Student: The target is a secreted protein from Enterobacteriaceae: MGDFIKYLFIFSCLWSANSFAMTQTQWDGNFRVEELGEQLNDGSQVFLQYNLKIDSKNNRASLSMTTWHAGITCIGDYSLKINSGVLALYYNGDEENACPYPSPQFEISNKGKAYYIKGKMFSYSQPGEWLPLKRITLK

The starting minibinder is: SFFVKVELLKEKYTDEEIVRVLEEAIKKNPGIKLLEIFVNKKIANKVMRLLLKALEKYGKEAEPVKSEIEGDFVLLRIIIAPRRKRQ

Co-folded model of the target and the binder:
């Protein structure tokens, strides 16, 4: 009788661990958000593409960027925290010289298949606005 | 040359050292179209800011700029064009 209770408890803990691993995978992958800025007088377009690779198992994400007629900022590695179902991204490094925006630089939310992002450096959205964040497949 | 490669592998340089490297690459290559910078991740954001200033000084602009993270380093690819006049 006592040995069955031990095995049931151990088995239940293993199931709970698997549930946490499946929940963690909701954040993992490659994600993209884009900002469309002003159109310049010669017809060229200000455009920023933010590419986030998220590895929640290792408590890491990375940002890379592709931009037209705009700079690159805050590229590199981030640490992750989950607060009330929101994933917060904290830049790793000297924020005064490399990333002049307050932490967390990004916040990500998920509802069903849809993801949303706020970014401290977003220039063409309203402050605090959630933008659509697209999960992408790299080839 | 049209294609120029630059390396900035140390974790720290003075701003003057970075600017000197970037301006020499642009100045020595007036026909430059593609600049690749392999740079320490800790300084990549600063290097990019200083590059944009250097390009403007020599009548150039970046279009597009791409970054790829490779361990402790970042590969920056910058397609360079003559600066366009804008209103």
């Amino acid at each position: 009788m006592g040995d069955f209770i031990k095995y049931l408890f151990i088995f239940s803990c293993l199931w709970s661990a698997n549930s946490f691993a499946m929940t963690q995978t909701q954040w993992d992958g490659n994600f993209r958000v884009e900002e469309l800025g002003e159109q310049l007088n010669d017809g060229s377009q200000v455009f920023l593409q933010y590419n986030l690779k998220i590895d929640s198992k290792n408590n890491r994400a990375s940002l890379s960027m592709t931009t037209w007629h705009a700079g690159i900022t805050c590229i590199g590695d981030y640490s992750l925290k989950i607060n009330s179902g929101v994933l917060a991204l904290y830049y790793n490094g000297d924020e005064e010289n490399a990333c002049p925006y307050p932490s967390p630089q990004f916040e990500i939310s998920n509802k069903g298949k849809a993801y949303y992002i706020k970014g401290k450096m977003f220039s063409y959205s309203q402050p605090g606005e959630w933008l659509p964040l697209k999960r992408i497949t790299l080839k | 040359s049209f294609f120029v490669k630059v390396e900035l592998l140390k974790e720290k340089y003075t701003d003057e050292e970075i600017v000197r490297v970037l301006e020499e690459a642009i100045k020595k290559n007036p026909g430059i179209k593609l600049l690749e910078i392999f740079v320490n991740k800790k300084i990549a954001n600063k290097v990019m800011r200083l590059l944009l200033k250097a390009l403007e000084k020599y009548g150039k602009e970046a279009e597009p700029v791409k970054s790829e993270i490779e361990g402790d380093f970042v590969l920056l690819r910058i397609i360079i064009a003559p600066r366009r006049k804008r209103q």

All structures and binding changes here are computed predictions, unconfirmed by measurement.

Binder Leu76, in strand 4, grazes target Ile75. Is Leu76→Pro predicted to strengthen or weaken binding?

Tutor: It is predicted to weaken it greatly, and no reliable bound arrangement emerges. Proline lacks a backbone NH and probably distorts the strand.

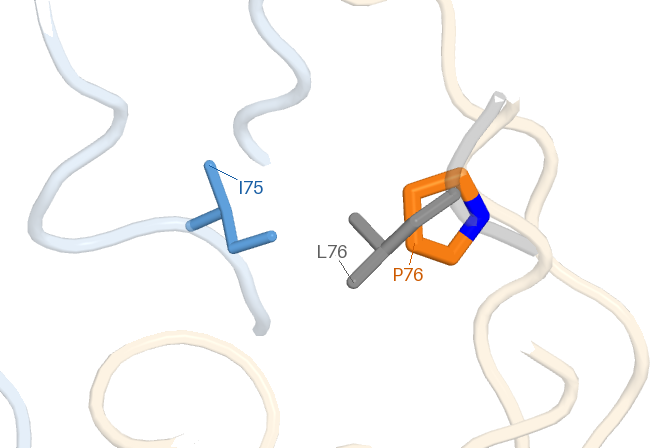
Leu76→Pro overlaid on the earlier pose near target Ile75, with the old side chain gray, the new one orange and the target blue. These views use one predicted model apiece and draw its polar contacts as dashes; the text counts only contacts that most of the models share.

Student: Binder Phe38, in strand 2, has no steady target contact. How would you characterise the impact of Phe38→Ile on the bound state?

Tutor: The modelled bound state is stabilised, so this becomes the best design so far. Ile38 makes no steady contact either, but the backbones of binder Lys41, Lys42 and Ala44 gain hydrogen bonds to target Asn97. Binder Arg49 loses its bond to that residue, and binder Asn45 its packing against target Ala98. The benefit seems indirect, perhaps through repacking within the binder.

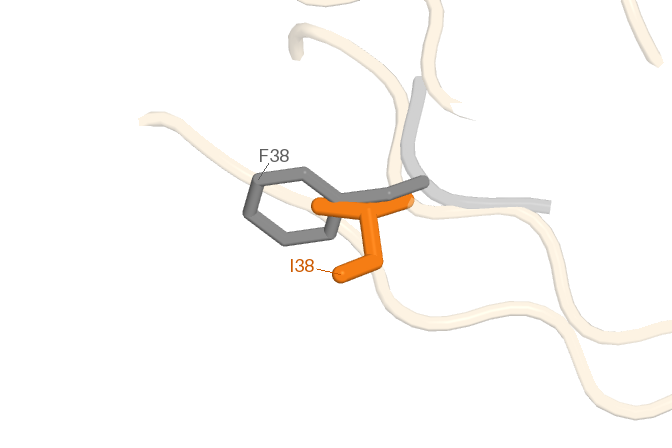
Phe38→Ile, with no target residue near enough to draw.

Student: Binder Lys66, in strand 3, rests against target Thr66. Up, down or flat: how does Lys66→Leu affect predicted binding?

Tutor: Down. Leucine keeps that contact, and binder Glu63 even gains a backbone hydrogen bond with target His69, so the contacts don't explain the decline.

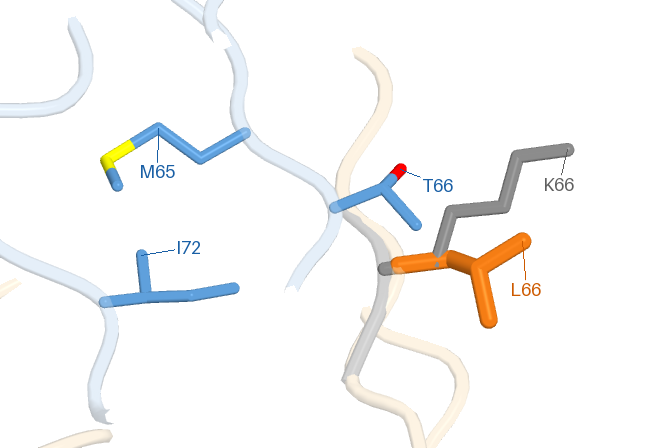
Lys66→Leu beside target Met65, Thr66 and Ile72.

Student: Binder Ser67, in strand 3, hydrogen-bonds to the backbone of target Met65 through both its backbone and its hydroxyl. True or false: Ser67→Asp strengthens predicted binding.

Tutor: False; predicted binding gets much weaker, with no dependable placement on the target. Aspartate cannot replace the hydroxyl as a donor, and its charge is probably costly to bury.

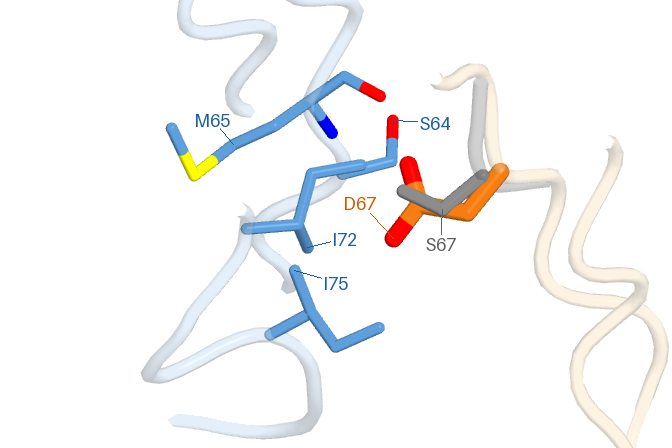
Ser67→Asp overlaid on the earlier pose near target Ser64, Met65, Ile72 and Ile75.

Student: Binder Arg84, in a loop, forms a salt bridge with target Asp42 and a hydrogen bond with target Ser44. Is Arg84→Leu predicted to strengthen or weaken binding?

Tutor: It is predicted to weaken it. Leucine only brushes target Asp42, and losing both polar interactions is the likely cause. Binder Arg49 also loses a bond to target Ala98, while binder Asp15 comes near the similarly charged target Glu96.

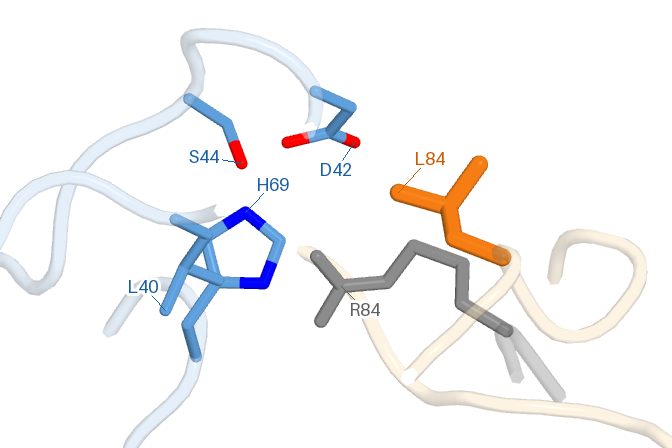
Arg84→Leu beside target Leu40, Asp42, Ser44 and His69.

Student: Back at binder Ser67, bonded to target Met65, what does Ser67→Ala do to the bound state?

Tutor: The modelled bound state is greatly destabilised. Alanine keeps the backbone pairing, adds a backbone bond to target Ser64 and nestles against target Ile72 and Ile75, but the hydroxyl's bond is gone. That loss probably matters, although contacts around target Asn97 also revert roughly to their starting pattern.

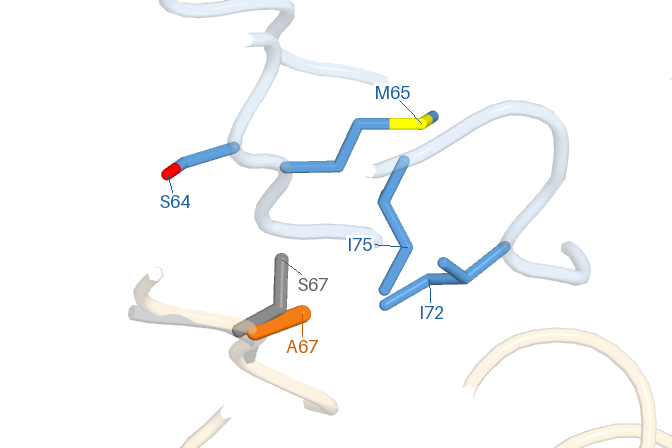
Ser67→Ala among target Ser64, Met65, Ile72 and Ile75.

Student: Binder Leu76 has only its light contact with target Ile75. Up, down or flat for predicted binding with Leu76→Lys?

Tutor: Sharply down, with no trustworthy bound structure. Since proline fares similarly, this leucine may supply hydrophobic packing that holds the binder in shape.

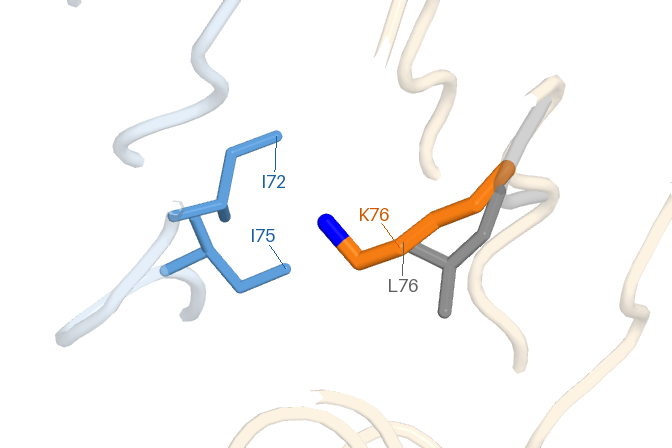
Leu76→Lys overlaid on the earlier pose near target Ile72 and Ile75.

Student: Binder Pro64, in strand 3, lies against target Trp68. True or false: Pro64→Ser strengthens predicted binding.

Tutor: True, predicted binding improves, and Ser64 joins Ile38 in the best design so far. Serine keeps the tryptophan contact, binder Glu63 trades packing against target His69 for a backbone hydrogen bond with it, and binder Arg49 loses its bond to target Ala98. Removing proline may let the strands pair further, though the same new bond does not rescue Lys66→Leu.

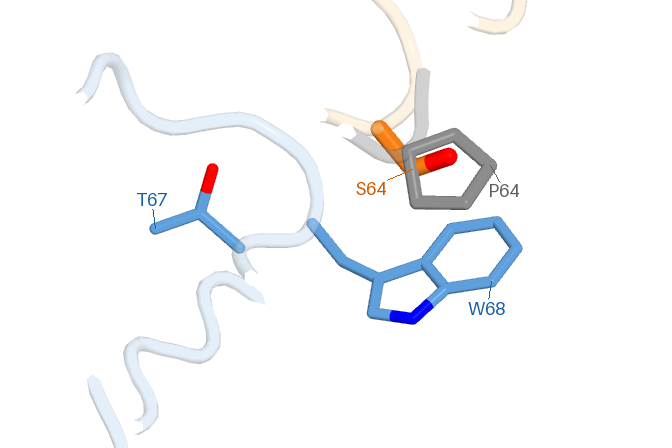
Pro64→Ser beside target Thr67 and Trp68.

Student: Binder Glu63, in strand 3, now pairs with target His69 and touches target Trp68. Is Glu63→Asp predicted to strengthen or weaken binding?

Tutor: Neither; predicted binding stays about the same, so Glu63 remains. Aspartate's packing moves to target His69, while the backbone bond survives. That bond probably matters more than side-chain length.

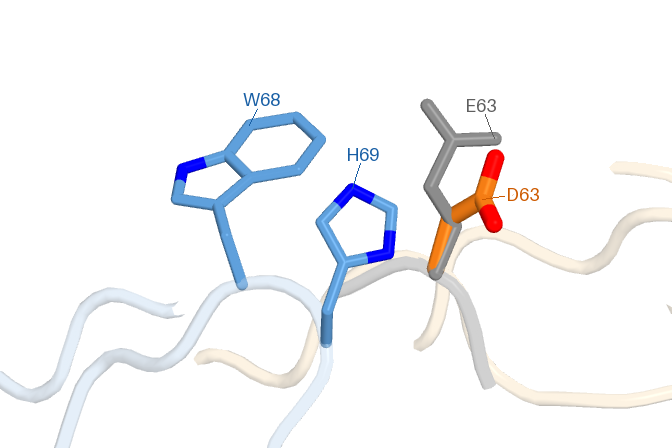
Glu63→Asp beside target Trp68 and His69.

Student: Binder Lys46, in helix 2, leans on target Asn97. How would you characterise the impact of Lys46→Thr?

Tutor: The modelled bound state is about as stable as before, and the substitution is not kept. Threonine hydrogen-bonds to target Glu95 instead, while binder Arg84 loses its bond to target Ser44. The gains and losses may cancel.

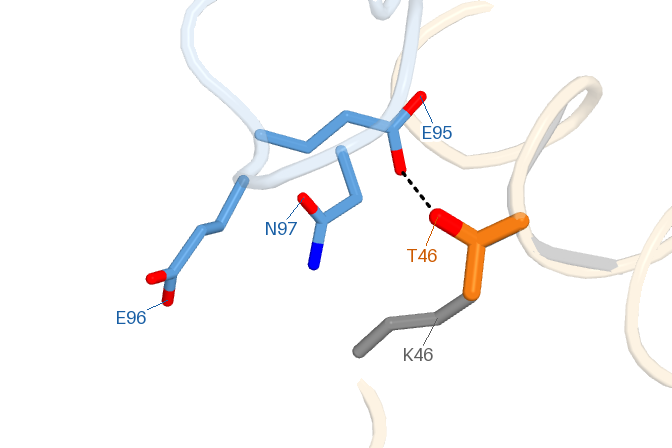
Lys46→Thr beside target Glu95, Glu96 and Asn97.

Student: Binder Lys41, in a loop, sits against target Gly76 and Asp77, forming a salt bridge with the latter. Does Lys41→Asp send predicted binding up or down, or leave it flat?

Tutor: Far down. Aspartate finds no steady contact and the binder shifts, so its Met48, Ile69 and Arg84 lose interactions with target Ile72, Ser64 and Ser44, respectively. Reversing the charge likely turns attraction into repulsion.

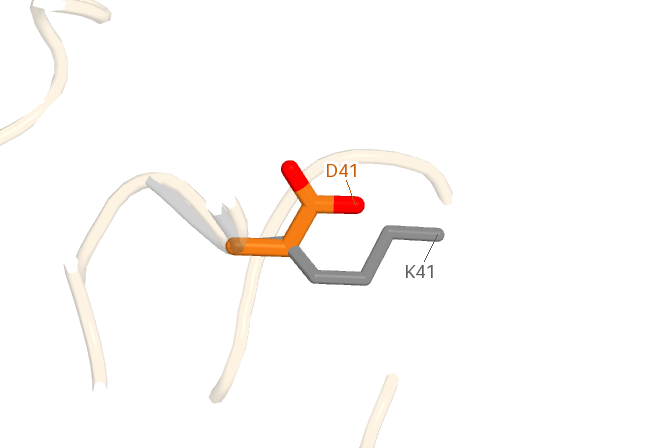
Lys41→Asp with the old binder overlaid on the new pose and no target residue near enough to draw.

Student: Take binder Ser67 again, with its bonds to target Met65. True or false: Ser67→Tyr strengthens predicted binding.

Tutor: False; predicted binding gets far weaker. Tyrosine retains the backbone pairing and meets target Ile72 and Ile75, but the side-chain bond disappears, as do some contacts with target Asp77, Ser64 and Ser44. Together, aspartate, alanine and tyrosine suggest that this site needs a small hydrogen-bond donor.

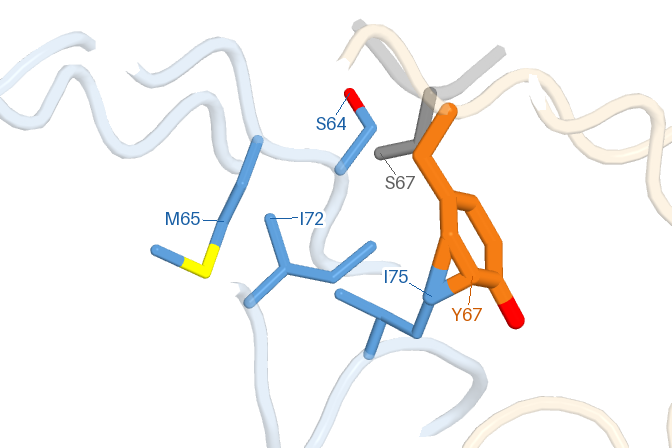
Ser67→Tyr among target Ser64, Met65, Ile72 and Ile75.

Student: Binder Arg86, in the C-terminal loop, has no lasting target contact. Is Arg86→His predicted to strengthen or weaken binding?

Tutor: Neither; predicted binding hardly changes, and Arg86 stays. Histidine has no steady partner either, so the position probably contributes little.

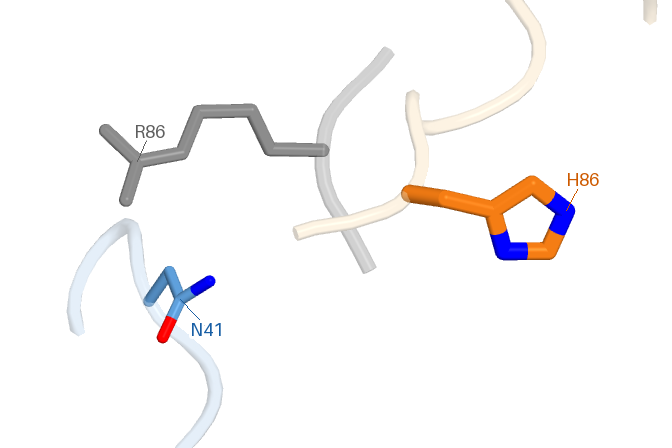
Arg86→His near target Asn41.

Student: Binder Asn45, in helix 2, hydrogen-bonds to target Tyr91 and the backbones of target Cys74, Ile75 and Ala98, also fitting against that cysteine and alanine. How does Asn45→Phe affect the bound state?

Tutor: The modelled bound state is severely destabilised, and the candidate has no convincing placement. Phenylalanine cannot make those bonds and may also be too bulky.

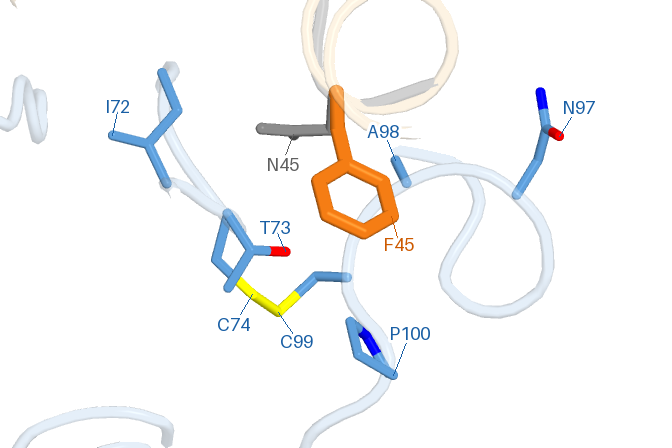
Asn45→Phe overlaid on the earlier pose near target Cys74, Asn97 and Ala98.

Student: In that same hydrogen-bond network, is predicted binding up, down or flat with Asn45→Ser?

Tutor: Steeply down, again without a reliable complex. Being small and polar is evidently insufficient. The site probably needs the reach of asparagine's amide, which can donate and accept bonds in several directions.

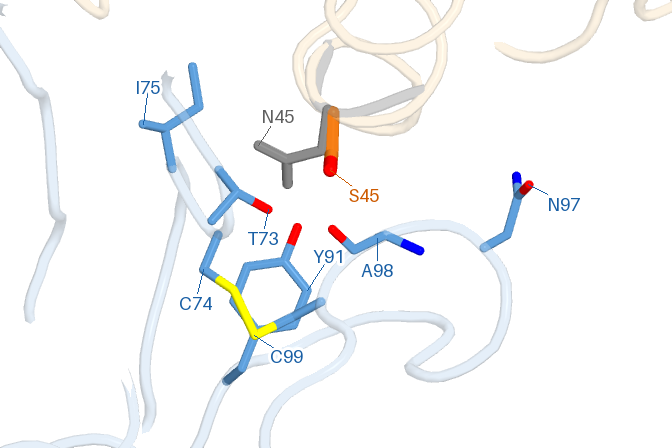
Asn45→Ser overlaid on the earlier pose near target Cys74, Ile75, Tyr91 and Ala98.

Student: Binder Ile69, in strand 3, contacts target Ser64 and Gly76. True or false: Ile69→Tyr strengthens predicted binding.

Tutor: False; predicted binding gets weaker. Tyrosine keeps those contacts, reaches target Ser62 and Leu63, and hydrogen-bonds to the backbones of target Leu63 and Gly76. Binder Lys46 also gains a salt bridge with target Glu95. These gains don't explain the result; perhaps accommodating the larger ring costs more than they return.

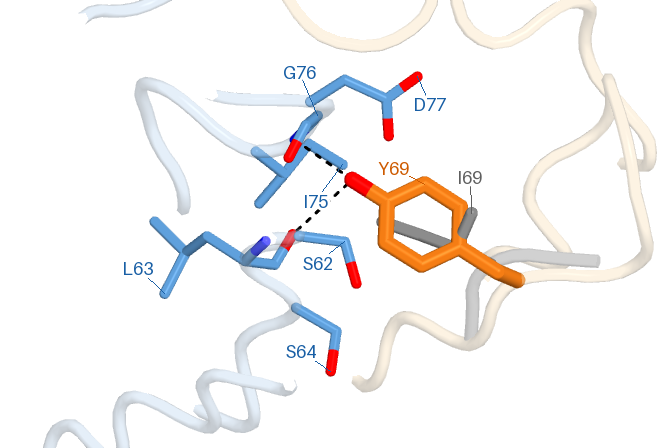
Ile69→Tyr beside target Ser62, Leu63, Ser64 and Gly76.

Student: Binder Lys66 now only skims target Met65 and Thr66. Is Lys66→Arg predicted to strengthen or weaken binding?

Tutor: Neither; predicted binding is essentially unchanged, so lysine stays. Arginine makes the same light contacts, and binder Arg49 gains packing against target Asn97. Given leucine's result, this position may prefer a long, positively charged side chain.

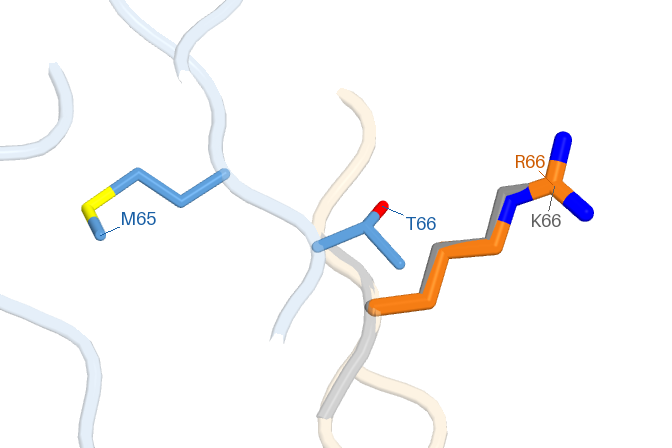
Lys66→Arg beside target Met65 and Thr66.

Student: Which design comes out best overall?

Tutor: The one carrying Phe38→Ile + Pro64→Ser. It is predicted to bind far better than the start, with a confidently modelled interface: SFFVKVELLKEKYTDEEIVRVLEEAIKKNPGIKLLEIIVNKKIANKVMRLLLKALEKYGKEAESVKSEIEGDFVLLRIIIAPRRKRQ

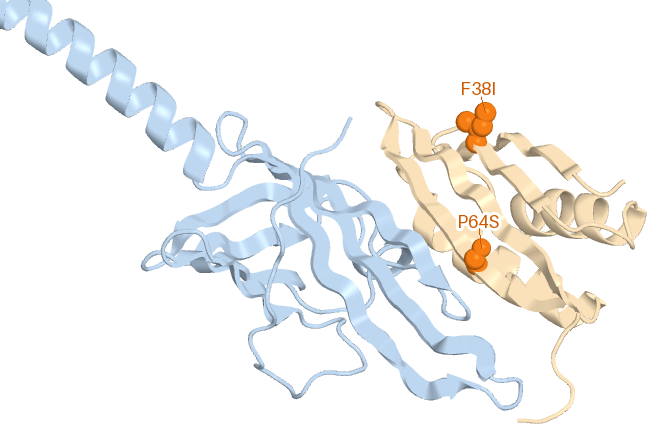
The final complex, with the target pale blue, the binder pale orange and the side chains changed by Phe38→Ile + Pro64→Ser as orange spheres.

Student: What does this target want from a binder?

Tutor: The predictions favor a binder strand whose Glu63, Val65 and Ser67 pair backbone to backbone with target His69, Thr67 and Met65. They favor a small hydroxyl at binder position 67, asparagine's amide at 45, and positive charges at 41 and 84 facing target Asp77 and Asp42.

Elsewhere on the binder, they prefer isoleucine to phenylalanine at 38, serine to proline at 64, lysine or arginine to leucine at 66, and a retained leucine at 76. Positions 46, 63 and 86 tolerate the one substitution tried at each.

They argue against reversing the charge at 41, removing it at 84, putting proline or lysine at 76, trading away the side-chain hydrogen bonds at 45 or 67, and placing tyrosine at 69, even though it touches more of the target.